The target is UPF0235 protein Lisr_2582, from Legionellales.

Target sequence: MSSQADNDWYKILTDGIELFLYIKPGSKKNEIIGLHAGKLKIKVNSPPQEGKANKVLIKFLSSKCNIPRSRFILRKGENSRIKTLFIHCEPRQIFSALKKDLLNL

Starting nanobody, numbered sequentially along the chain: EVQLVESGGGLVRAGGSLRLSCAASLRTFSSNYKGAGWFRQDPGKEREFVAAINLDGSFTSYPDSVKGRFTISKDNARNAVYLQMNNLKPEDTAVYYCAVTSEEFFSESSMDYWGQGTQVTVSS

Predicted starting complex, target first:
Amino acid sequence: MSSQADNDWYKILTDGIELFLYIKPGSKKNEIIGLHAGKLKIKVNSPPQEGKANKVLIKFLSSKCNIPRSRFILRKGENSRIKTLFIHCEPRQIFSALKKDLLNL
Amino acid sequence: EVQLVESGGGLVRAGGSLRLSCAASLRTFSSNYKGAGWFRQDPGKEREFVAAINLDGSFTSYPDSVKGRFTISKDNARNAVYLQMNNLKPEDTAVYYCAVTSEEFFSESSMDYWGQGTQVTVSS
């Protein structure tokens, strides 16, 4: 049995944190919805077209977590709703920034 | 206007090493560009990051699949970026592209200029 199910939406690495995201474009606002199938579900205020949602997503998370955009690398999912996003940061910065959003769900 | 030229690809046996080079044809690395990276692409799949470096030297980043085996480096005086690939595995077989960005973050769509690609083939 794996205890990893509770941590499916992230992976802590030596130099930061990988987030596993499910992105829903076409929303009226940027919003973290909660967990869905082990991924962090985020609505973004962007057309569904390639690249546009990615920039909006990164700008949103950068502002929400107070982490410069230069620390963000989209590792997988450029043209997919399922994305792997690496952030060069202390993982606690992510957990602290998202604590309220995850508790409300 | 900027041309990126990859070199150093080829056929190698599993466990072997290759060093890829990516050189700019003009003096453009140091003016407006903030980052460089290497991507690879399997046929029929999207490109994925393999290595990224800030051109100010502040950090490098790698996915787990290559961490500890691949090393990205830069030489600003020569406007070049390199990828040292050690302990190569058949799953590393791909076309490898270098790219540079003026954007603050790294993604396939944030890249301003791309190389033409160099084939790396790892045989068992």

All structures and binding effects here are inferred by computation, not observed.

## Design 1

Q: Binder Glu104, in CDR3, salt-bridges target Arg69 and makes a backbone hydrogen bond with Ser70. Is predicted binding better after Glu104Ser, or not?

A: Not better; about unchanged. Serine keeps the backbone bond and hydrogen-bonds to Arg69, so the charge seems dispensable. The starting sequence remains the template.

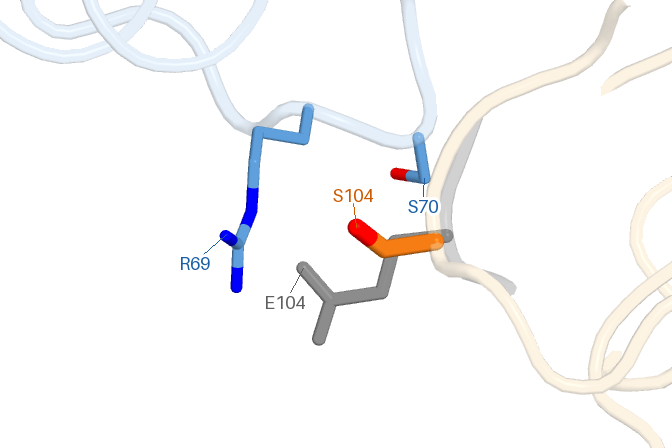
Glu104Ser beside target Arg69 and Ser70, with the old side chain gray, the new one orange and target residues blue. In every panel, a dashed line is a polar contact in that particular model; the text follows the consensus of the predictions, so the two can differ.

## Design 2

Q: Binder Phe59, in CDR2, rests against target Ile73 and His88, and Ser107, in CDR3, against Leu74. Characterise the predicted outcome of Phe59His + Ser107Gly.

A: Greatly impaired binding, with no reliable placement on the target. Histidine is more polar and glycine more flexible, but neither replacement can be blamed individually.

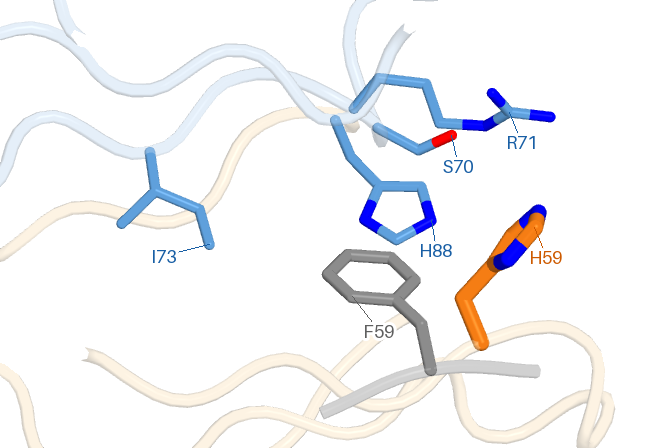
Phe59His with target Arg71, Ile73 and His88.

## Design 3

Q: Binder Ser109, in CDR3, hydrogen-bonds to target Glu78. Say whether Ser109Lys hurts or helps modelled binding.

A: It hurts, and the binding position becomes uncertain. Lysine might seem a natural partner for glutamate, but a long, positive side chain may suit this lysine- and arginine-rich surface poorly.

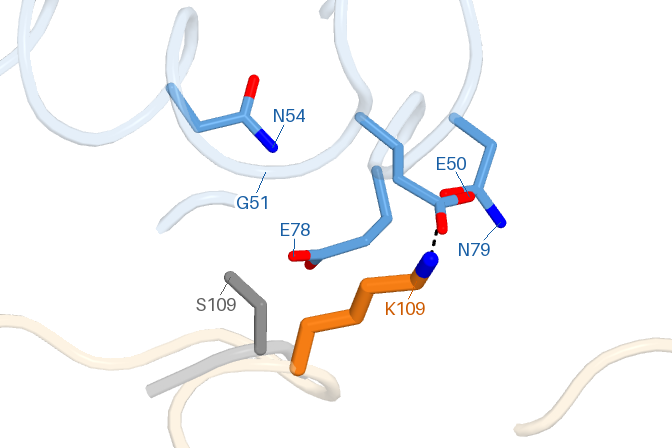
Ser109Lys with target Glu50, Asn54 and Glu78.

## Design 4

Q: Binder Ser61, in CDR2, hydrogen-bonds to target Arg75. What would you expect Ser61Ile to do to binding, if anything?

A: Probably weaken it. No dependable arrangement emerges. Isoleucine removes the hydroxyl and adds branched bulk, either of which could be responsible.

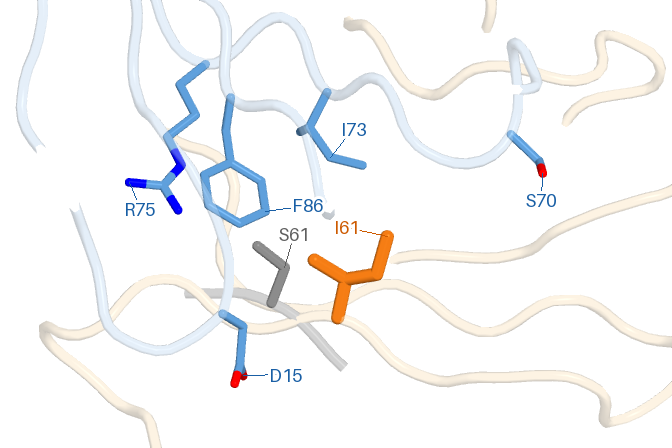
Ser61Ile with target Ile73, Arg75 and Phe86.

## Design 5

Q: Binder Ser107 lies against target Leu74. Is Ser107Tyr a predicted upgrade?

A: No, a large downgrade, with no trustworthy model of the complex. Its neighbour Phe106 pairs backbones with a target strand, which may leave little room for a ring at 107.

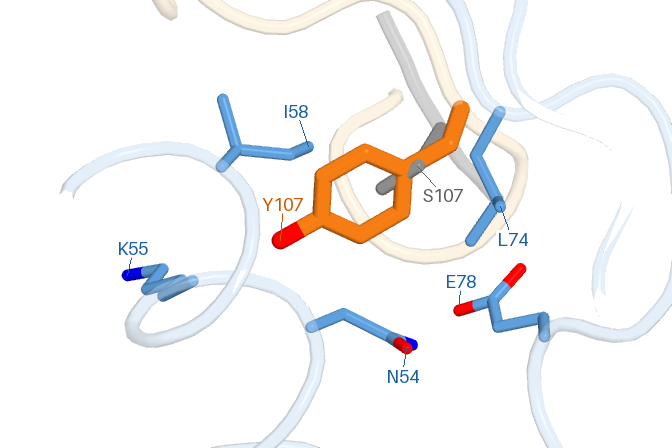
Ser107Tyr with target Ile58, Leu74 and Glu78.

## Design 6

Q: Binder Phe105, in CDR3, nestles among target Lys55, Ile58 and Phe72. Is the Phe105Tyr variant predicted to bind more strongly?

A: Yes, it appears to, and it becomes the template. Tyrosine touches the same three residues, so the contacts alone do not explain the gain. Its hydroxyl may suit the polar edge of this hydrophobic site.

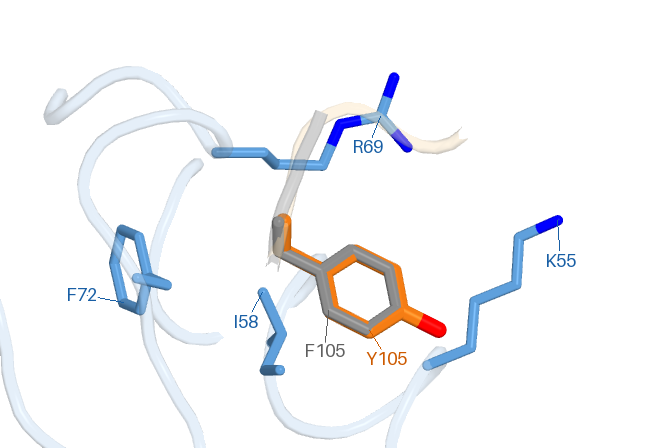
Phe105Tyr with target Lys55, Ile58 and Phe72.

## Design 7

Q: Binder Phe29, in CDR1, has no lasting contact with the target. Is predicted binding better after Phe29Leu?

A: No, much the same, and the template stays. Leucine also sits away from the target. Binder Ser61 loses its bond to target Arg75 at no evident cost.

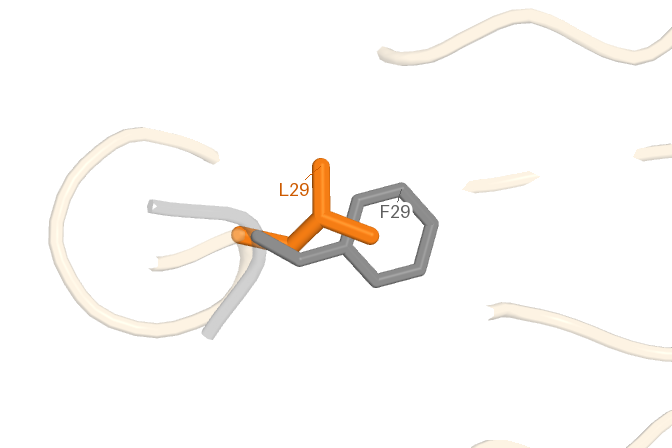
Phe29Leu, with no target residue close enough to draw.

## Design 8

Q: Binder Tyr105 contacts target Lys55, Ile58 and Phe72. Characterise the computed outcome of Tyr105Trp.

A: Impaired binding. Tryptophan keeps Lys55 and Ile58 and reaches target Asn54 and Arg69, but loses Phe72, while binder Phe59 leaves target Ile73. The double ring is probably too large to seat as a single ring does.

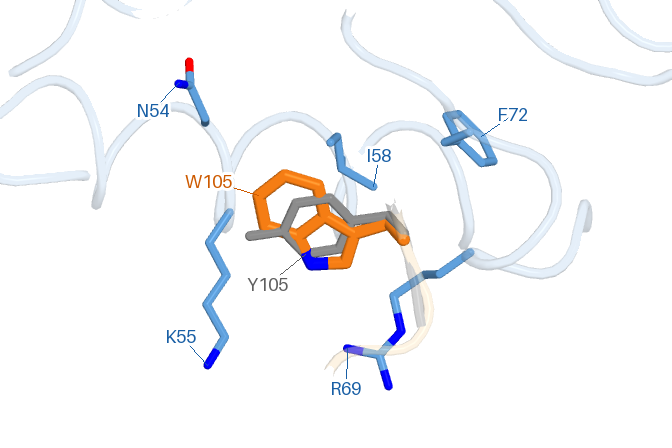
Tyr105Trp with target Asn54, Lys55, Ile58, Arg69 and Phe72.

## Design 9

Q: In the template, binder Ser107 touches target Leu74. Does Ser107His hurt or help predicted binding?

A: It hurts badly, and the nanobody cannot be placed with confidence. Histidine is smaller than tyrosine and can hydrogen-bond, yet still seems a poor fit for serine's niche.

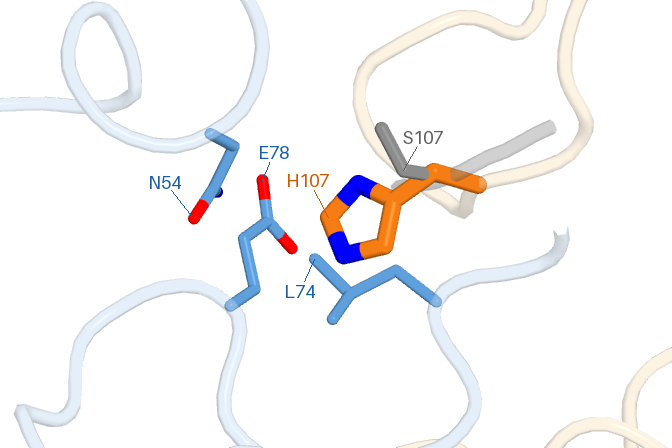
Ser107His with target Asn54, Leu74 and Glu78.

## Design 10

Q: Binder Phe59 leans on target Ile73 and His88. What would you expect Phe59Tyr to do to binding?

A: Probably nothing, so the template stands. Tyrosine keeps His88 but loses Ile73. The hydroxyl appears tolerated without offering anything useful.

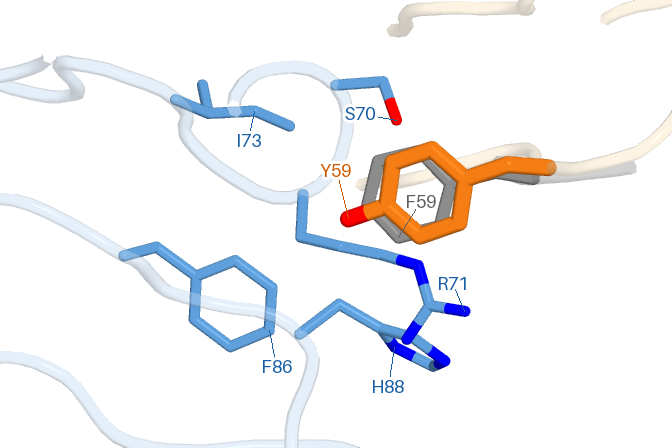
Phe59Tyr with target Ile73, Phe86 and His88.

## Design 11

Q: Binder Ser107 sits against target Leu74. Is Ser107Asp an upgrade in the predictions?

A: No, a steep downgrade, leaving the binding position unresolved. Aspartate is only modestly larger, but burying its charge beside a leucine is likely to be costly.

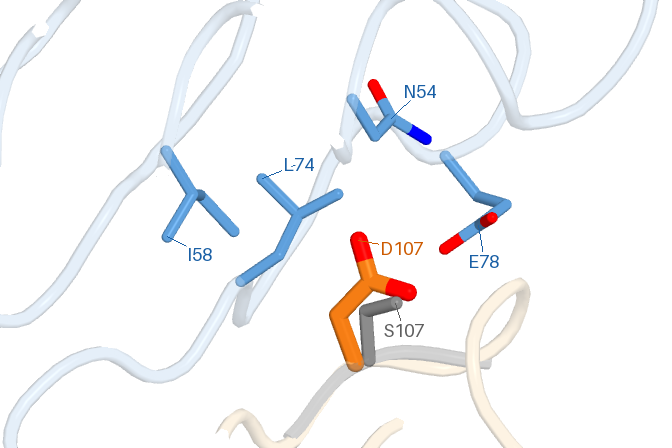
Ser107Asp, laid onto the template's pose, with target Ile58, Leu74 and Glu78.

## Design 12

Q: Is Ser107Pro, at the same binder contact with target Leu74, predicted to bind more strongly?

A: No, far more weakly, with no convincing complex. Proline lacks both the hydroxyl and the backbone NH, and its rigidity may distort the neighbouring strand pairing.

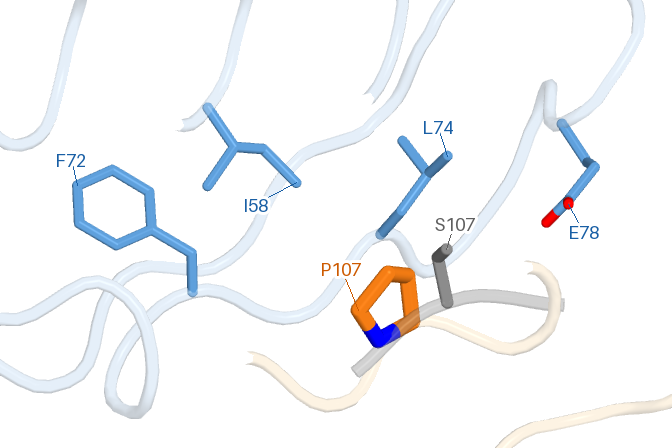
Ser107Pro with target Ile58, Phe72 and Leu74.

## Design 13

Q: Binder Phe59 contacts target Ile73 and His88, and binder Ser109 bonds to Glu78. Is modelled binding better after Phe59Val + Ser109Lys?

A: No, it is much worse, and the placement is unreliable. Ser109Lys was unfavourable alone on the earlier template. Losing the ring at 59 may add to the damage, but that replacement is not tested separately.

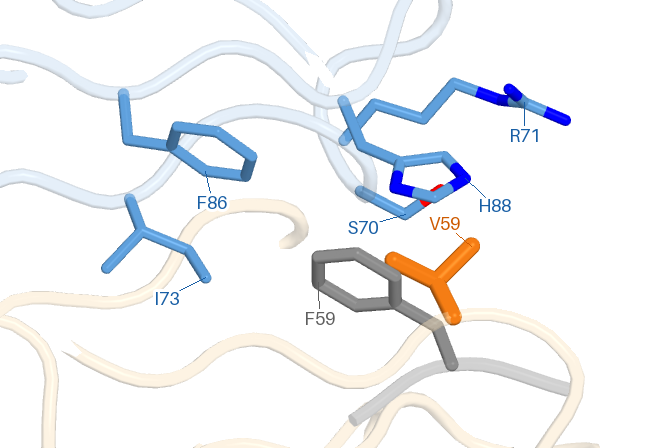
Phe59Val with target Ile73, Phe86 and His88.

## Design 14

Q: Binder Gly57, in CDR2, makes no persistent target contact. Characterise the predicted outcome of Gly57Asp.

A: Improved binding, and this becomes the template. Aspartate forms a salt bridge with target Arg71, the likely source of the gain. It comes even though binder Phe59 loses touch with target Ile73.

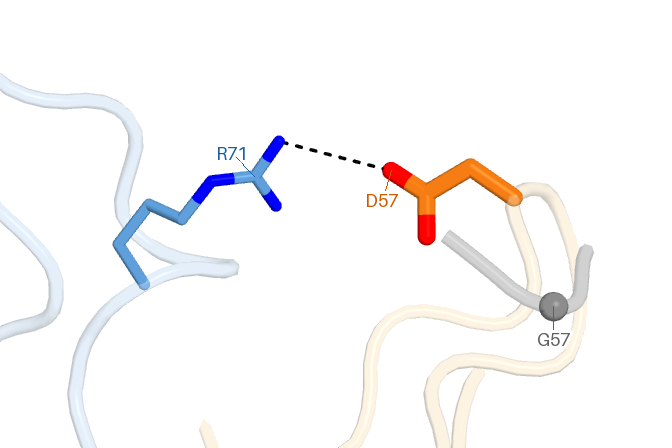
Gly57Asp with target Arg71.

## Design 15

Q: Binder Thr60, in CDR2, only grazes target His88. Say whether Thr60Ser hurts or helps computed binding.

A: Neither, and it is not carried forward. Serine makes no regular contact, suggesting that threonine's methyl group contributes little.

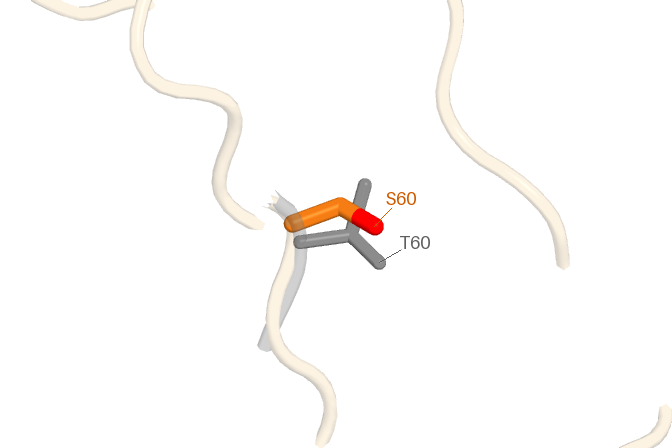
Thr60Ser, with no target residue near enough to show.

## Design 16

Q: Binder Phe106 covers target Ile73 and makes backbone hydrogen bonds with Phe72 and Leu74, while binder Ser107 touches Leu74. What would you expect from Phe106Met + Ser107Leu?

A: Probably much weaker binding. Leucine reaches target Asn54, Lys55, Ile58 and Leu74, but methionine keeps only Ile73, and the backbone bonds vanish. Binder Tyr105 shifts from target Phe72 to Arg69. The added packing seemingly cannot make up for the lost strand pairing, though either replacement could be the cause.

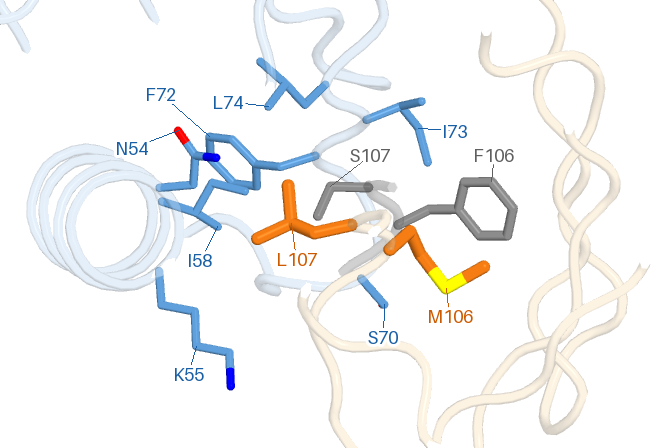
Phe106Met + Ser107Leu with target Ile58, Phe72, Ile73 and Leu74.

## Design 17

Q: Binder Ser109 hydrogen-bonds to target Glu78, while its CDR3 neighbour Ser110 has no stable contact. Is Ser109Asp + Ser110Asp a predicted upgrade?

A: Yes, an upgrade, and the new template. Asp110 hydrogen-bonds to target Asn54, whereas Asp109 only brushes target Asn54 and Lys76. Binder Glu108 leaves target Glu78, giving up a backbone bond but ending a close approach of like charges.

Binder Tyr105 also gains contact with target Asn54, and binder Asn54 and Asp57 engage target Ser70. The loop appears to settle more favourably, but the credit belongs to the pair.

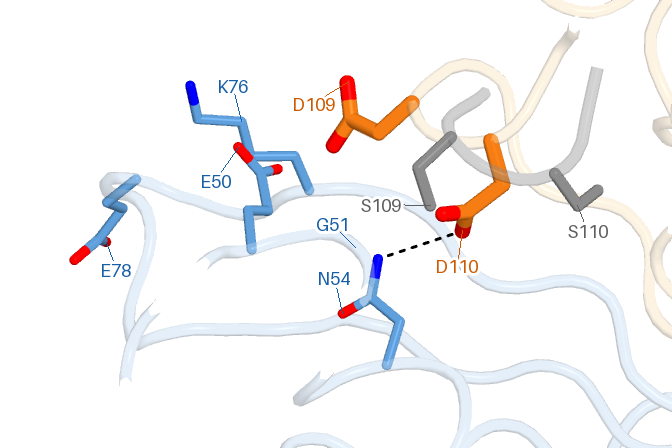
Ser109Asp + Ser110Asp with target Asn54, Lys76 and Glu78.

## Design 18

Q: Binder Asp110 hydrogen-bonds to target Asn54. Is the Asp110Thr variant predicted to bind more strongly?

A: No, it appears to bind far more weakly. Threonine makes no steady contact, and although Asp109 takes over the bond to target Asn54, binder Glu108 returns to the vicinity of target Glu78. The new contacts with target Ser70 disappear, as does that between Tyr105 and target Asn54. Asp110 therefore seems to hold the favourable arrangement in place.

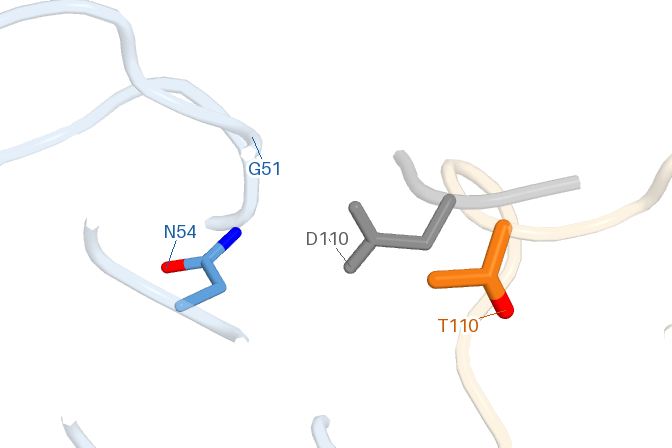
Asp110Thr with target Gly51 and Asn54.

## What the target wants

The best is design 17, carrying Gly57Asp + Phe105Tyr + Ser109Asp + Ser110Asp. It is predicted to bind far better than the starting nanobody, with a confidently modelled interface.

Final sequence: EVQLVESGGGLVRAGGSLRLSCAASLRTFSSNYKGAGWFRQDPGKEREFVAAINLDDSFTSYPDSVKGRFTISKDNARNAVYLQMNNLKPEDTAVYYCAVTSEEYFSEDDMDYWGQGTQVTVSS

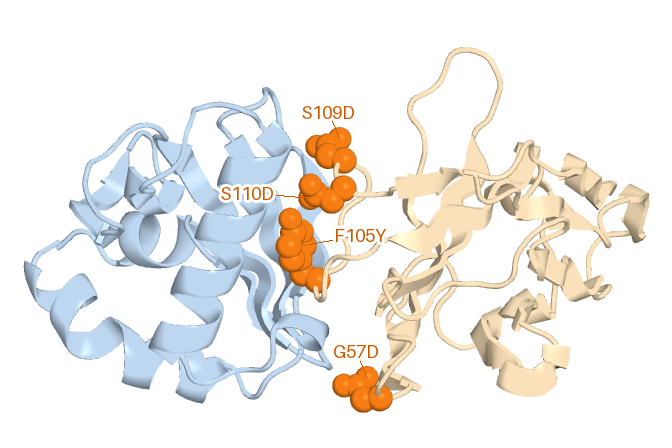
The whole final complex, with the target pale blue, the binder pale orange and side chains that differ from the start as orange spheres.

The predictions favour a CDR3 core at binder positions 105 to 107. Tyr105 fits among target Asn54, Lys55, Ile58 and Phe72 and, in the final model, hydrogen-bonds to the backbone of Lys55. Phe106 pairs its backbone with target Phe72 and Leu74 while covering Ile73. Ser107 hydrogen-bonds to the backbone of target Leu74, and every design replacing it fares far worse.

Around this core they favour acidic binder residues: Asp57 for target Arg71, and Asp110, alongside Asp109, for target Asn54. Binder Glu103 and Glu104 pair with target Lys55 and Arg69, although serine also serves at 104. Near target His88, they favour phenylalanine or tyrosine at binder position 59 and a small, polar serine at 61.

They disfavour tryptophan at 105, isoleucine at 61, lysine at 109, threonine at 110, and changes that disturb Ser107 or the strand pairing beside it.